# Mutating a minibinder against a bacterial NUDIX domain-containing protein

Target, a bacterial NUDIX domain-containing protein: MIYLYLVVSMISIVQSAGGIVYYLGTDGEPKYLLIKRHALSGKIEWVAPKGKIQKGEKIEDAALREVSEECGIPLKYLKLRQKVGMTSLRSSETKKGHLDKDVTYFLMKYEGDPSQIHVTDGEGYIGIYKWADIQQVLGLLYYEDIRELIRKSYLMIKEERKNRSIQQDFLKKLG

Starting binder: QVMTEEELVEEIIEDFERGELTEAELVMELLLAAVDEPFDEEEAKKLDAEDPEDRARIVAFVLRTGDRRAREFLRRLAQ

Structure prediction before any mutation:
């Protein structure tokens, strides 16, 4: 019966992808896109946009598509920067064993009008969004794992800005 | 093993159609496939798919937020 226990206890990994979407405010600080959804309990919570990866779809394309679909953002306004990290949820025991659900988040710069967000109303979403500064986003996101990814994203954004400032200075010297 | 939610949902449905899952087991597995937040997972553990009110709540959640294939299948079962 050891073989039967091993088969029942197998772990399956379900992959999703999402976006840590920001624009830079006039103060040079990032504003993060959050959307509202209903939890199973009926509790309303703020989340980053994410969704399941389709068969044959590259994970980066899934992240862009999910943000575009859930937030009504044309893909041309989403600039994928880099992978921020992953969150994991281990499910309750099922007949197929435990399910691990991983969400990989990519940093995305929004280059459109921040007022032109059209969140899907339905499928658990309420049609409401917010652009939150760093303190707001860390206070609104309930789970520590995504909050840690937001902290990492903040450092990534600052490093990108520093590197671009250096590049701009170099190009001016050439010109 | 890495799979999409579509692939997981299809396996769940196939298991049910082969008689390997009861209706209570079917709806619970579809719920767990649809849940993607830790709080929802904790709430899912409190539900009993054999209880009619909990079962209705599970079905409603999957119909609202679940995979298209799962939603279509549950609608067909309900007639």
């Amino acid at each position: 019966m050891i073989y039967l226990y091993l088969v029942v206890s197998m772990i399956s990994i379900v992959q999703s992808a999402g976006g840590i979407v920001y624009y830079l405010g006039t103060d040079g600080e990032p504003k993060y896109l959050l959307i509202k959804r209903h939890a199973l309990s009926g509790k309303i919570e703020w989340v980053a946009p994410k969704g399941k990866i389709q068969k044959g779809e590259k994970i980066e394309d899934a992240a862009l598509r999910e943000v575009s679909e859930e937030c009504g953002i044309p893909l041309k306004y989403l600039k994928l920067r880099q992978k921020v990290g992953m969150t994991s949820l281990r499910s309750s025991e099922t007949k197929k064993g435990h399910l691990d659900k991983d969400v990989t988040y990519f940093l995305m710069k929004y280059e459109g009008d921040p007022s032109q967000i059209h969140v899907t109303d339905g499928e658990g979403y309420i049609g409401i969004y917010k652009w939150a500064d760093i303190q707001q986003v860390l206070g609104l996101l309930y789970y520590e794992d995504i909050r840690e990814l937001i902290r990492k994203s903040y450092l990534m954004i600052k490093e990108e800005r520093k590197n671009r400032s250096i590049q701009q200075d170099f190009l001016k010297k050439l010109g | 093993q890495v799979m999409t939610e579509e692939e997981l949902v299809e396996e769940i449905i196939e298991d049910f159609e082969r008689g390997e899952l009861t209706e209570a087991e079917l709806v619970m597995e579809l719920l767990l496939a649809a849940v993607d937040e830790p709080f929802d997972e904790e709430e899912a553990k409190k539900l009993d798919a054999e209880d009619p009110e909990d079962r209705a709540r599970i079905v409603a959640f999957v119909l609202r937020t679940g995979d298209r294939r799962a939603r279509e299948f549950l609608r067909r079962l309900a007639q």

None of these binders has been made or assayed, so all structures and outcomes are predictions.

## Helices 3 and 4 and the N-terminus

Design 1 puts P38I and F61I into the starting binder, its parent, and ranks worse. Binder Ile38 still meets target Leu89 and Tyr143, and binder Ile61 still meets target Leu40. However, binder Leu31 leaves that leucine, and binder Ala33 loses its backbone hydrogen bond to target Lys101. The branched side chains may fit their own sites while disturbing others. The parent stays.

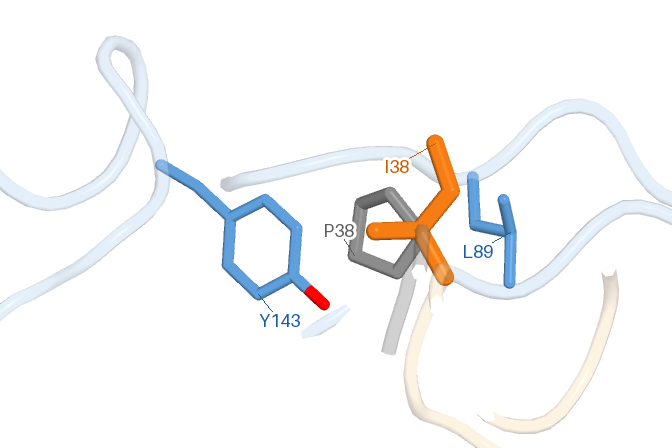
P38I beside target Leu89 and Tyr143, with the old side chain gray, the new one orange and target residues blue. Here and below, any dashes link polar atoms that lie close in one sampled model; some don't hold up in repeat predictions, and the text doesn't count them.

Design 2, with M3Q and E7Y, comes out far behind. In the parent, binder Met3 pairs backbones with target strand residue Ile13, while binder Glu7 grazes target Lys55. The variant has no reliable predicted placement, so contacts cannot explain the loss. Both mutations are dropped.

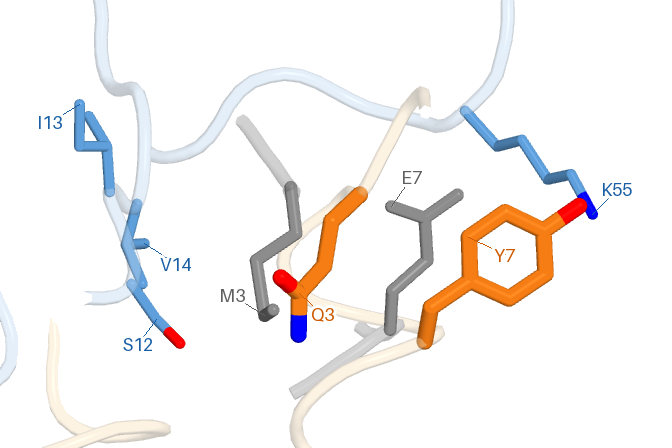
M3Q and E7Y laid onto the parent's pose, near target Ser12, Ile13, Val14 and Lys55.

## The acidic loop and its flanking helices

Design 3 combines E37D, E41L, K45E and R57Q, and it ranks better. In the binder's loop, the shorter Asp37 keeps the salt bridge to target Lys50, adds one to target Arg37 and touches target Tyr143. On binder helix 3, Leu41 stays against target Leu89 and Ser91, while the hydrogen bonds to target Ser92 pass from binder position 41 to the new Glu45. Binder Gln57 bonds to the target Leu40 backbone as arginine did. Better charge pairing and a leucine facing a leucine plausibly help, though no mutation is isolated. This becomes the parent.

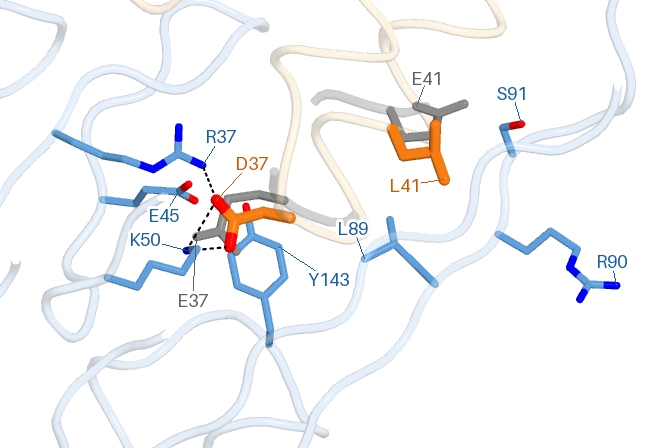
E37D and E41L among target Arg37, Lys50, Leu89, Ser91 and Tyr143.

With E5D and F39E, design 4 comes out ahead. Binder Asp5, on helix 1, preserves the salt bridge to target Lys52. Binder Phe39 lay against target Tyr142 and Tyr143; glutamate keeps the latter contact, adds a backbone hydrogen bond there and pairs with target Lys43. That pairing may offset the nearby negative charge of target Glu45. Both mutations carry forward.

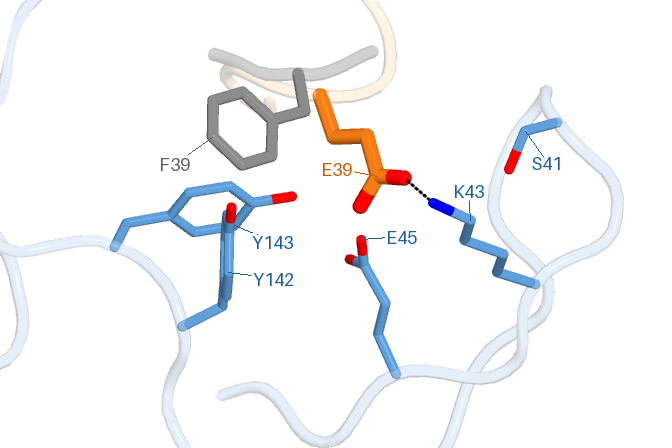
F39E with target Ser41, Lys43, Glu45, Tyr142 and Tyr143.

Design 5 carries Q1Y, L8Y, E29P and V35A and ranks about level with the parent. Binder Tyr1 keeps backbone pairing with target Ile13 but not Ile11, while binder Tyr8 and Ala35 retain contacts with target Leu99 and Lys101, respectively. Binder Pro29 gives up the hydrogen bond to target Thr94, and binder Asp5 and Glu39 lose their salt bridges. New contacts from binder Leu32 to target Ser91 and Leu99 may compensate. The parent is retained.

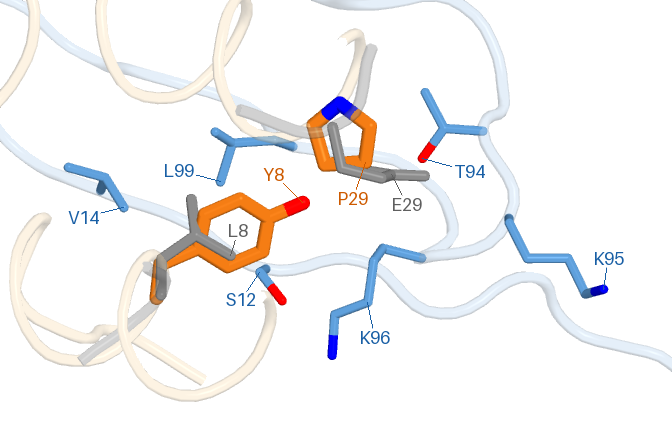
L8Y and E29P near target Val14, Thr94, Lys96 and Leu99.

D15Y, L31K, A33G and E45D leave design 6 far behind in the prediction. Binder Tyr15 cannot keep aspartate's salt bridge to target Lys96, binder Lys31 abandons the hydrophobic target Leu40, and the shortened binder Asp45 loses the hydrogen bonds to target Ser92. The whole binder also shifts, so each loss could be cause or consequence. Nothing is kept.

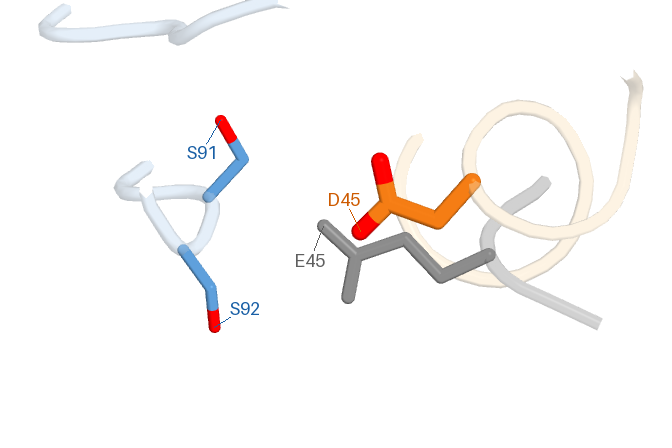
E45D beside target Ser91 and Ser92.

Design 7 introduces E11Q, E29Q, D36Q and F61V and ranks far worse. Neutral glutamines erase the salt bridges from binder Glu11 to target Lys96 and from binder Asp36 to target Lys52 and Lys101. Binder Val61 still touches target Leu40. Binder Gln29 loses the bond to target Thr94, but design 5 tolerated that, making the missing bridges likelier causes. The parent stands.

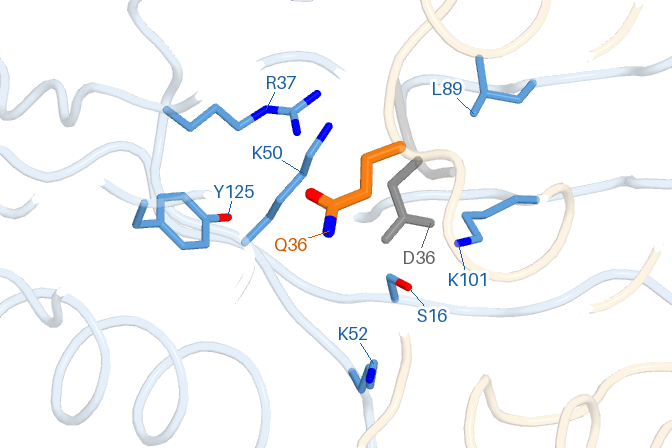
D36Q among target Arg37, Lys50, Lys52 and Lys101.

Design 8, carrying I12F, V35F, E39D and L47F, falls far behind and is discarded. In the parent, binder Ile12 and Leu47 rest against target Lys96 and Leu40, respectively, and binder Val35 bonds through its backbone to target Lys101. Phenylalanines might crowd these sites, and binder Asp39 might fall short of target Lys43, but there is no dependable model of this complex to check.

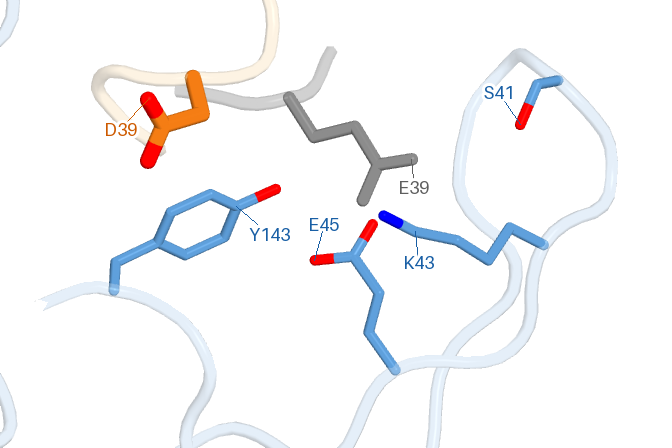
E39D near target Ser41, Lys43, Glu45 and Tyr143.

For design 9, the mutations are L31F, D37M, F61P and R64E, and the ranking is far worse. Binder Met37 touches target Arg37 but forfeits the salt bridges and the contact with target Tyr143. Neighboring binder Asp36 trades target Lys52 and Lys101 for Arg37. Binder Phe31 and Pro61 still reach target Leu40, though proline may strain helix 4, and binder Glu64 lets go of target His38 and Gly124. The parent is unchanged.

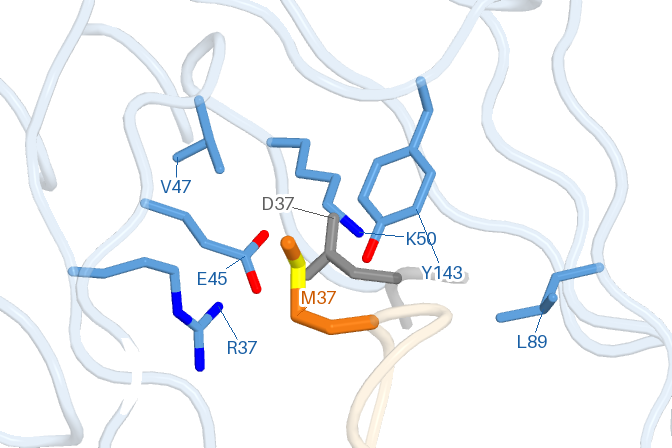
D37M among target Arg37, Val47, Lys50 and Tyr143.

Design 10 pairs D37Y with E39H and roughly ties the parent. Binder Tyr37 loses the salt bridges but lies against target Arg37, Val47, Lys50 and Tyr143. Binder His39 gives up target Lys43 and hydrogen-bonds to target Glu45, formerly a like-charge neighbor. Broader contact and less repulsion may balance the lost ion pairs. Neither mutation is adopted.

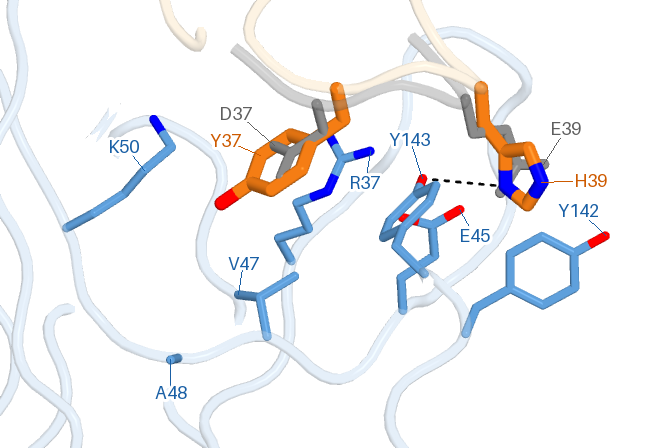
D37Y and E39H with target Arg37, Glu45, Val47, Lys50 and Tyr143.

Design 11, with D5N and D37I, ranks far worse. The mutations remove binder charges that paired with target Lys52, Arg37 and Lys50. Weaker attraction to this basic patch is a reasonable guess, although the prediction cannot place the binder with confidence. The parent stays.

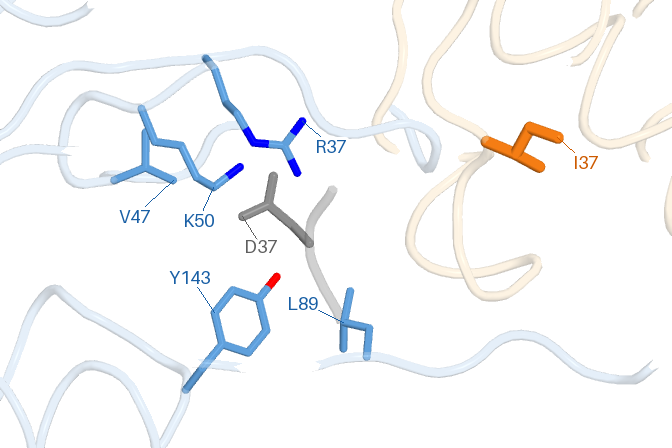
D37I laid onto the parent's pose, near target Arg37, Lys50 and Tyr143.

## The N-terminal segment and the target's Leu40 loop

M3Q and V35D put design 12 behind the parent. Binder Gln3 keeps the backbone pairing with target Ile13 and adds a hydrogen bond to target Ser12. Binder Asp35 keeps its backbone bond to target Lys101, but adjacent Asp36 loses its bridges to target Lys52 and Lys101. The placement of negative charge thus seems to matter more than its amount. Both mutations are dropped.

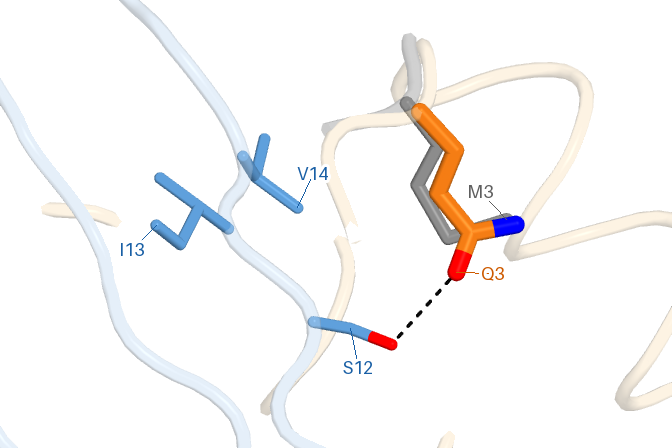
M3Q beside target Ser12, Ile13 and Val14.

E43H and D67N put design 13 ahead of the parent. Binder His43, on helix 3, lies against target Leu40 and Ser41 as glutamate did, and binder position 67 has no lasting target contact before or after. Binder Glu39 gains a hydrogen bond to target Ser41 and binder Leu8 reaches target Val14, while binder Gln57 loses its bond to target Leu40. These changes do not clearly explain the gain. This becomes the parent.

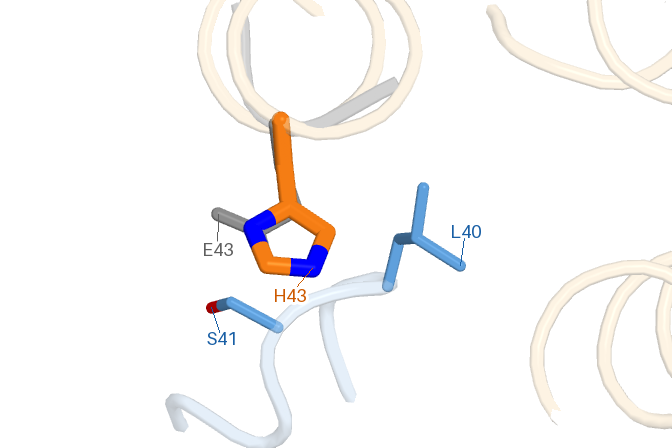
E43H beside target Leu40 and Ser41.

Design 14 adds H43L and A44M and ranks worse. Binder Leu43 covers the same target residues as histidine, and binder Met44, like alanine, only brushes target Leu40. The contacts just gained by binder Glu39 and Leu8 disappear. A polar residue may better suit the surface around target Ser41. The parent is retained.

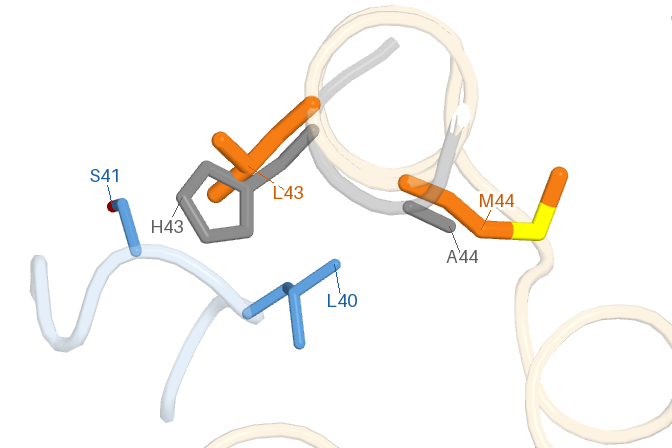
H43L and A44M beside target Leu40 and Ser41.

Design 15 combines Q1S, D5G, F61L and R64K and comes out far behind. The binder shifts, and all the mutated positions disengage: Ser1 from target Ile11 and Ile13, Gly5 from target Lys52, Leu61 from target Leu40 and Lys64 from target Gly124. Glycine may loosen helix 1, but the effects cannot be separated. None of these mutations is kept.

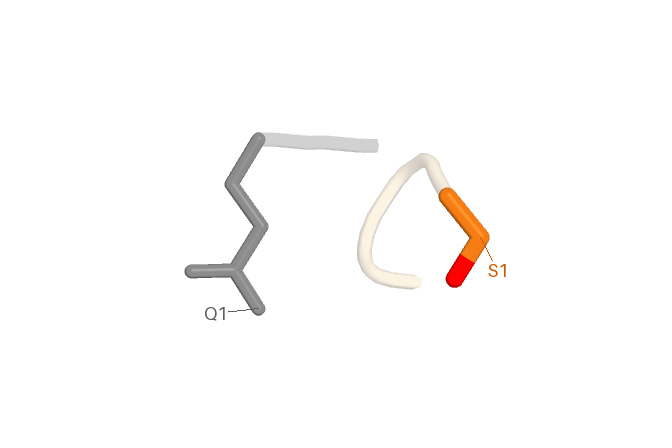
Q1S with the parent laid onto the new pose and no target residue near enough to draw.

## The whole interface

Design 13 is the best overall, ranking far better than the start with a confidently predicted interface. It carries E5D, E37D, F39E, E41L, E43H, K45E, R57Q and D67N.

Final binder: QVMTDEELVEEIIEDFERGELTEAELVMELLLAAVDDPEDLEHAEKLDAEDPEDRAQIVAFVLRTGNRRAREFLRRLAQ

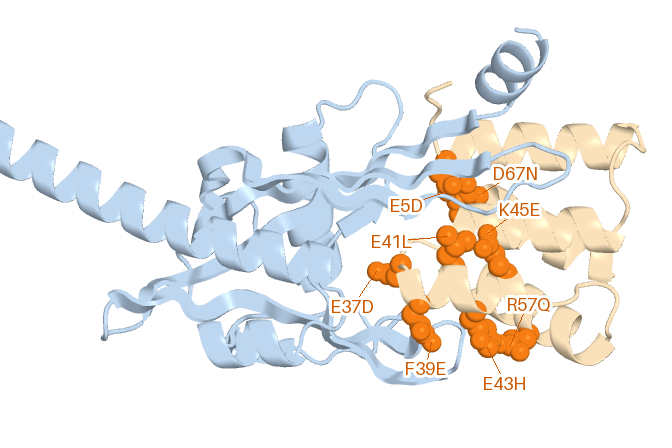
The final complex, with the target pale blue, the binder pale orange and side chains that differ from the start as orange spheres.

The predictions favor well-placed acids facing the target's basic residues: binder Asp36 at target Lys52 and Lys101, Asp37 at target Arg37 and Lys50, Asp5 at target Lys52, Asp15 at target Lys96 and Glu39 at target Lys43. Binder Tyr37 with His39 is a comparable alternative. They also favor binder Glu45 reaching target Ser92, a polar binder His43, and N-terminal backbone pairing with target Ile11 and Ile13. Hydrophobic contact comes from binder Pro38 and Leu41 at target Leu89, and from binder Leu31 and Phe61 at target Leu40.

The predictions disfavor designs that neutralize binder Asp36, put an aliphatic side chain at binder position 37, shorten binder Glu39 or Glu45, or replace binder Met3 or Phe61. Every design changes several residues together, so each single-position preference remains an inference.